Researcher: The target is a DUF1883 domain-containing protein: MEYSYSKMNLKKGDIVEVNLEKQANVILLDHINYVKFKNQRNYDYYGGFAKKNPCRMRVPNTGTWYLVVNQDGNSGIVNFSINTIQN

The starting nanobody, numbered sequentially along its chain, is: QVQLQESGGGLVQAGGSLRLSCAASGRTSRIRTMGWFRQAPGKEREFVAAIRWFFGNTNYADSVKGRFTISRDNAKNTVYLQMNSLKPEDTAVYYCAARLGGNDDGEYAYWGQGTQVTVSS

Backbone model:
Amino acid sequence: MEYSYSKMNLKKGDIVEVNLEKQANVILLDHINYVKFKNQRNYDYYGGFAKKNPCRMRVPNTGTWYLVVNQDGNSGIVNFSINTIQN
Amino acid sequence: QVQLQESGGGLVQAGGSLRLSCAASGRTSRIRTMGWFRQAPGKEREFVAAIRWFFGNTNYADSVKGRFTISRDNAKNTVYLQMNSLKPEDTAVYYCAARLGGNDDGEYAYWGQGTQVTVSS
């Protein structure tokens, strides 16, 4: 199982802007759901398949967040960069 | 609200192959798991295969392992079931189902109408 991730401390209302080298799935998980993901439990997230580049997601709550990127079909590493736009 | 539509069923001889498709439409952004189930006449509906939407993790019923492969295309909101080495025992109506986020141990909330697969000896 291959993926790229970035752990961030974010505030409610921040915008996470992700620049992708190619189309990919981009999701944002809070800590609880990242733990569920690591334990192979059901988890929830924000985001999904990114049809637009850059893609932007609003942070719904202050806390620790994990941005996860994978190529469609669970294969390969996708290079990306992150900007956080504070409000 | 999510709508699921199966296709690709039909009549095939034992040892043959079929590929089922399930297209999801409507409010699909909350789909977290897609699955295939089947029901033969006079039997209870049984699990066949499932795939997690983001990472593509799969799991299979023992009766189909090595013969069936589930896959998905997130861009098209579509899941596939490749069925190889078909047996008469695989004859059933095959249903696509979706589980949404927010329910850690939730049941599949949305179901397709089903597509008939008939395997003749």

All structures and binding outcomes here are computed predictions, not measurements.

If F55->H + G101->L were the only difference from the start, would binding remain the same?

Modeller: No, it is predicted to decrease. The edits put a more polar ring in CDR2 and a bulky side chain in CDR3. Neither design docks reliably, so contacts can't explain the drop.

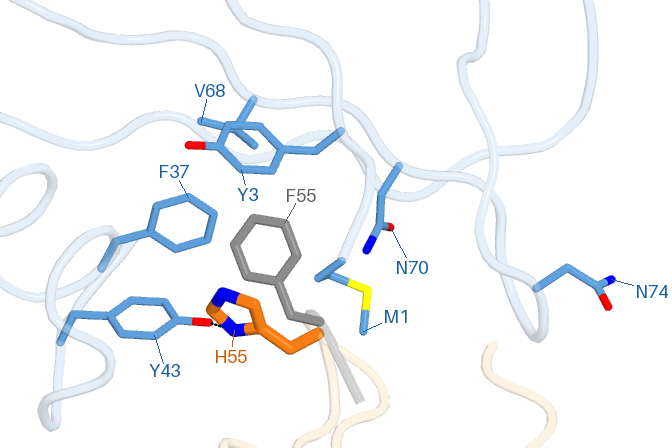
F55->H with target Y3, F37 and N70, the old side chain gray, the new one orange and target residues blue. These views use one predicted model apiece and draw its polar contacts as dashes; the text counts only contacts that most of the models share.

Researcher: Is G102->A + D104->L affinity-enhancing, affinity-reducing or neutral?

Modeller: Neutral, by prediction. CDR3 gains hydrophobic groups and loses a negative charge, but its placement stays uncertain. The start remains the running best.

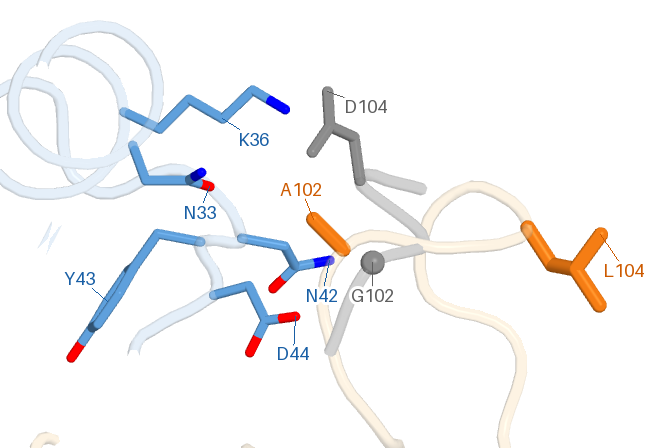
G102->A + D104->L with target N42, Y43 and D44, the old binder overlaid on the new pose.

Researcher: Would F55->V + R99->L + G102->L beat the running best?

Modeller: Probably not; it is expected to fall short. Aliphatic side chains replace a ring, a charge and a flexible glycine, and no clear binding mode emerges.

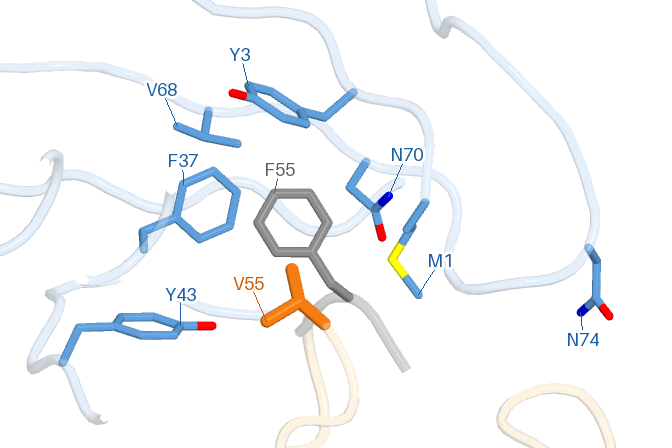
F55->V with target Y3, F37 and Y43.

Researcher: What would you anticipate from R30->Y + R52->G + G101->D?

Modeller: A predicted decline. CDR1 and CDR2 each lose an arginine while CDR3 gains an acid, with no dependable complex to show which matters.

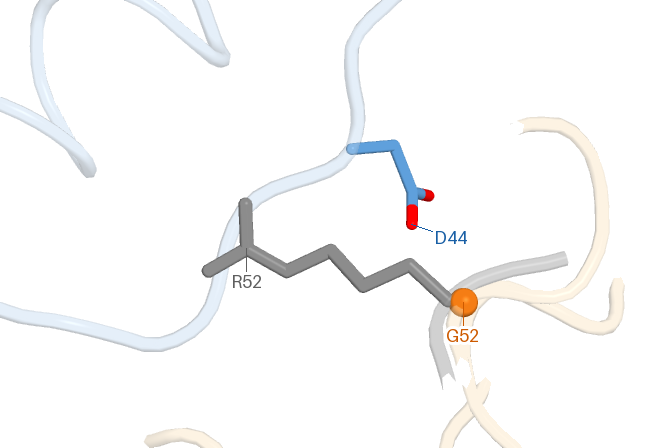
R52->G with target D44, the old binder overlaid on the new pose.

Researcher: How would binding shift with G101->Y + D105->G?

Modeller: It is predicted to weaken. CDR3 gains a large ring and loses a carboxylate, and the docking remains unsettled.

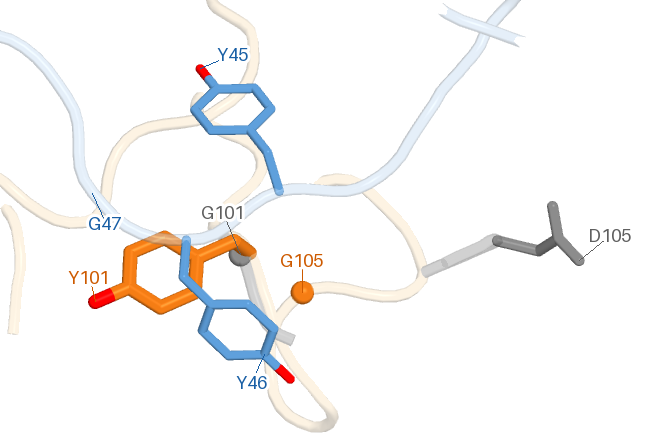
G101->Y + D105->G with target Y45, Y46 and G47, the old binder overlaid on the new pose.

Researcher: Would binding stay the same with R32->Y + R52->G + A109->D?

Modeller: No, modelled binding decreases. Again two arginines go and an acid arrives, but there are no trustworthy contacts to interpret.

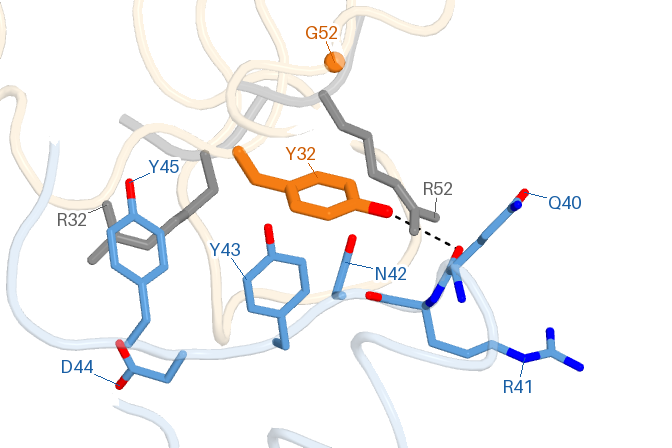
R32->Y + R52->G with target residues Q40 through Y45.

Researcher: How would you classify I31->L + R99->S?

Modeller: As affinity-reducing, in the prediction. One edit reshapes a hydrophobic side chain in CDR1 and the other removes a CDR3 charge. The binder's position is still unclear.

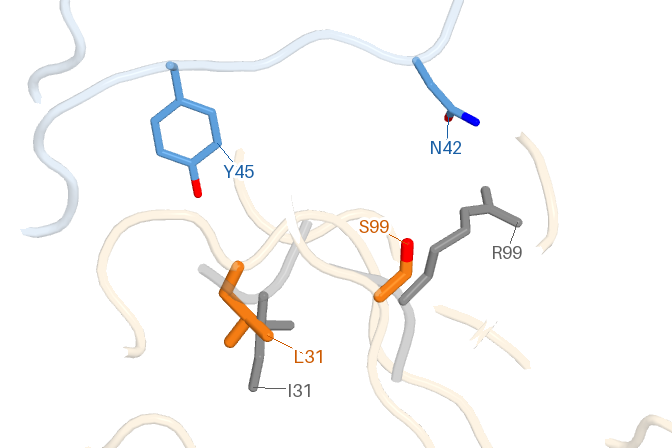
I31->L + R99->S with target N42 and Y45.

Researcher: If built, would F55->Y + D105->R outdo the running best?

Modeller: Probably not; its computed binding is weaker. Adding a hydroxyl to the CDR2 ring and reversing a CDR3 charge yields no convincing complex.

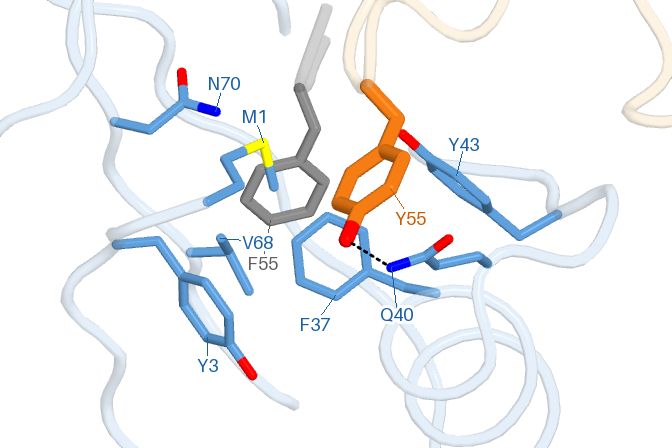
F55->Y with target Y3, F37 and Q40.

Researcher: What do you expect from R30->L + G101->P + G102->N?

Modeller: A decline in predicted binding. Replacing both glycines may restrict CDR3, though no reliable structure supports that inference. The start is still the running best.

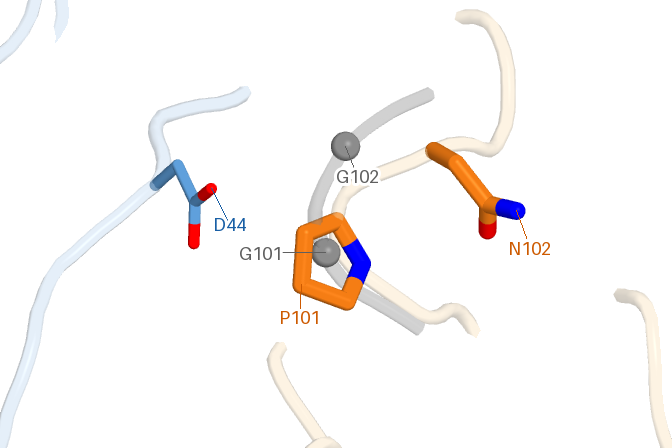
G101->P + G102->N with target D44.

Researcher: How would binding shift if the binder took on R30->G + R32->N?

Modeller: It is predicted to strengthen, and both edits carry forward. A credible pose appears: in CDR1, the G30 backbone hydrogen-bonds to target Y45, while N32 rests against target Y43 and bonds to its backbone. Shedding two long, charged side chains may let CDR1 approach this target loop, but neither edit can be credited alone.

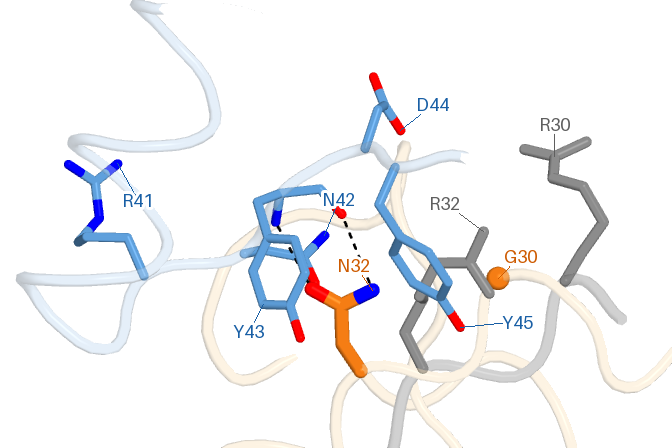
R30->G + R32->N with target residues R41 through Y45.

Researcher: Would adding N57->K + R99->E leave binding unchanged?

Modeller: No, predicted binding increases, making this the running best. Binder N57 only grazes target Q40, whereas the longer lysine hydrogen-bonds to it. Binder E99 keeps the arginine's packing against target N42 and adds a hydrogen bond, as suits a carboxylate facing an amide.

Binder R52 and D105 also gain bonds to target N42, while R52 loses its hold on target Q40 and binder L100 loses its backbone bond to N42. The richer network around that asparagine may explain the gain.

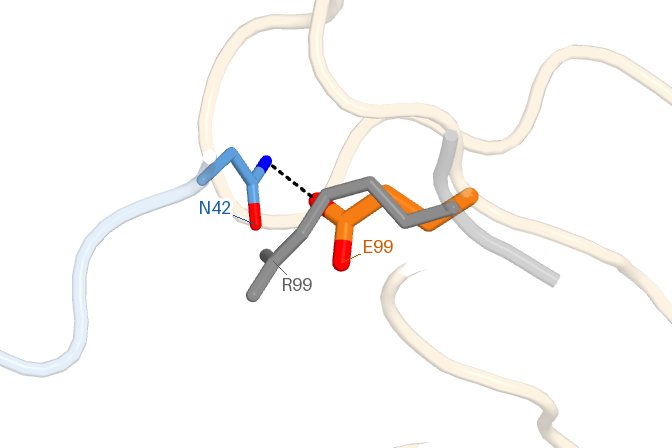
R99->E with target N42.

Researcher: Is R52->G + G101->S enhancing, reducing or neutral?

Modeller: Affinity-reducing, as modelled. Binder G101 only skims the target loop, while S101 bonds to the backbone of target Y43 and lies against target D44. But glycine forfeits binder R52's bonds to target N42 and the target R41 backbone, and binder E99, N103 and D105 lose their N42 bonds too. Those losses plausibly outweigh the new contacts.

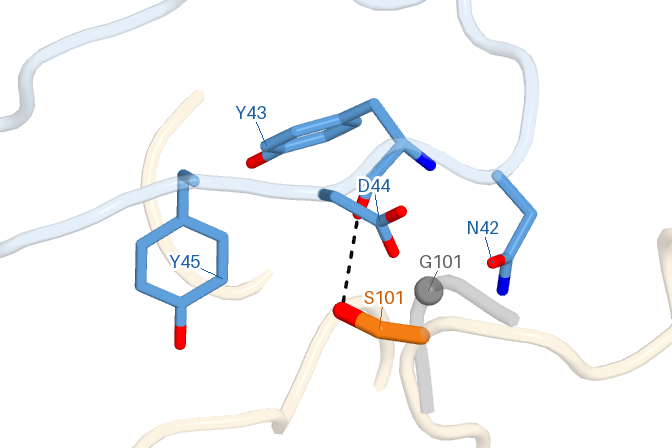
G101->S with target N42, Y43, D44 and Y45.

Researcher: Would S29->F + G101->S beat the running best?

Modeller: No, it is predicted to fall far short. Binder S29 only brushes target Y45 beforehand, and the variant has no reliable pose. A bulky ring might crowd CDR1, but the contacts don't establish that.

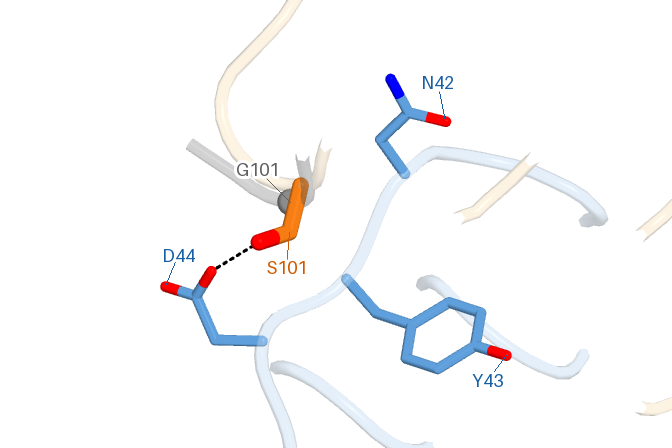
G101->S with target N42, Y43 and D44.

Researcher: What outcome would you anticipate for G30->D + F55->V + E99->M?

Modeller: A steep predicted decline, with the docking no longer defined. All three positions engage the target in the running best: G30 bonds to target Y45, F55 nestles among target M1, Y3, F37 and N70, and E99 bonds to target N42. Less backbone freedom, a smaller hydrophobic group or the missing carboxylate could each contribute.

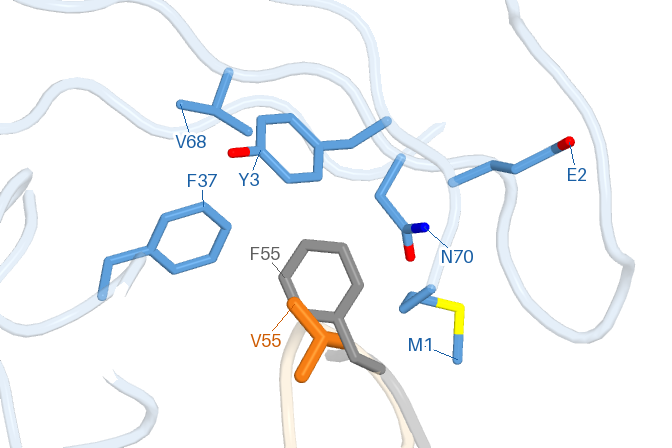
F55->V with target M1, Y3, F37 and N70.

Researcher: How would binding respond to R52->H + F54->P + G102->N?

Modeller: It is expected to weaken sharply, and the pose becomes uncertain. Binder F54 sits against target N25, I27, Y45 and G48, its backbone bonded to target N70. Proline removes the aromatic ring and constrains that backbone. Histidine may also lack the reach for binder R52's bonds, while binder G102 has only a glancing contact with target D44 to lose.

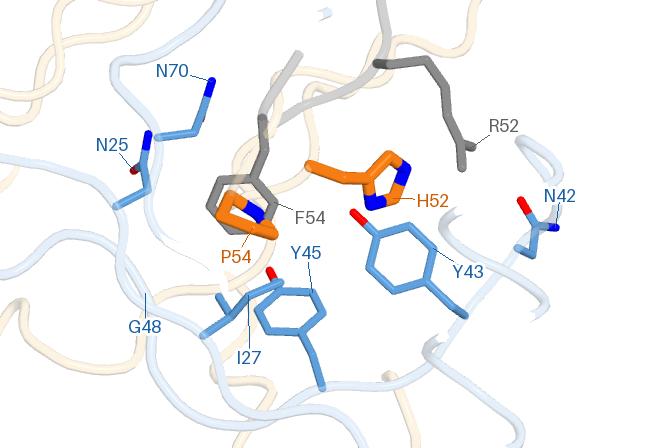
R52->H + F54->P with target N25, I27, N42, Y45 and N70.

Researcher: If R52->G + G101->S + D104->R were the only difference from the running best, would binding remain the same?

Modeller: No, it is predicted to increase greatly, and all three edits are kept. Binder position 52 again loses its bonds, and S101 again engages target Y43 and D44. This time binder E99 and N103 keep their bonds to target N42. Binder N32 trades packing against N42 for a hydrogen bond, and binder L100 regains its bond there, though binder D105 loses one. Binder F55 also meets target Q40.

Only D104->R separates this design from R52->G + G101->S, so it makes the difference in this background. Yet binder D104 hardly meets target N42, and R104 has no lasting target contact. A change in loop shape or overall charge is possible, but direct contacts don't explain it.

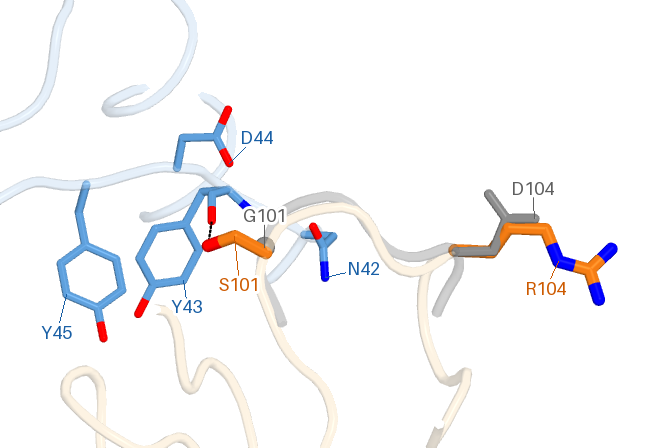
G101->S + D104->R with target N42, Y43, D44 and Y45.

Researcher: How would you classify F55->W + S101->T?

Modeller: Strongly affinity-reducing, by prediction, with no dependable pose left. Binder F55 fits against target Y3, F37 and Q40, and binder S101 against target Y43 and D44. Both replacements keep similar chemistry but add bulk, suggesting that at least one site has little room.

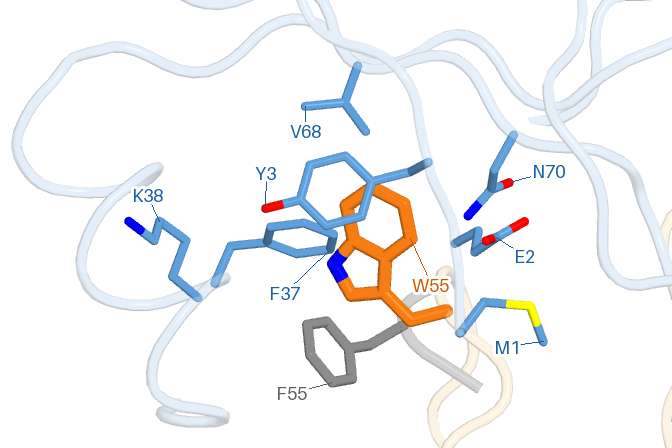
F55->W with target Y3, F37 and K38, the variant overlaid on the earlier design's pose.

Researcher: Which design is best overall?

Modeller: The one carrying R30->G + R32->N + R52->G + N57->K + R99->E + G101->S + D104->R: QVQLQESGGGLVQAGGSLRLSCAASGRTSGINTMGWFRQAPGKEREFVAAIGWFFGKTNYADSVKGRFTISRDNAKNTVYLQMNSLKPEDTAVYYCAAELSGNRDGEYAYWGQGTQVTVSS

It is predicted to bind far better than the start, with moderate confidence in its interface.

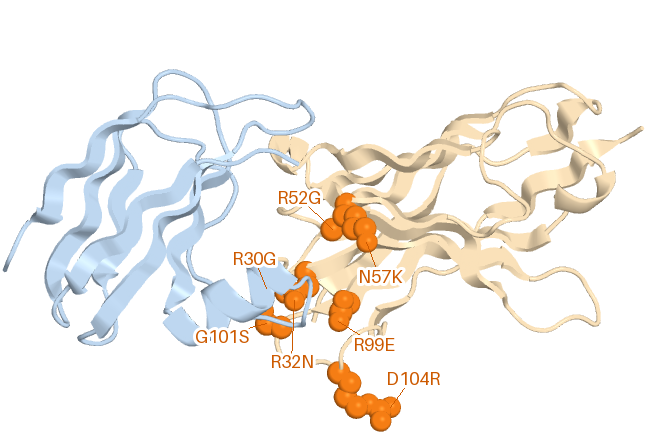
The whole final complex, target pale blue and binder pale orange, with side chains that differ from the start as orange spheres.

Researcher: What does this target want from a binder?

Modeller: The predictions favor hydrogen bonds along the target loop from R41 to Y45, especially at N42. On the binder, that means glycine at 30, compact polar side chains at 32 and 101, glutamate at 99, and backbone bonds from 30, 31, 100, 102 and 103. Binder D105 adds a salt bridge to target R41.

They also favor phenylalanines at binder 54 and 55 against the target's aromatic and aliphatic surfaces, with binder K57 beside target Q40 and framework N74 and A75 against target F49 and D72. Removing binder R52 is favored only in the design that also has S101 and R104.

Replacing either phenylalanine, or adding bulk at binder 29 or beyond serine at 101, is best avoided, although each of those warnings comes from designs with several edits.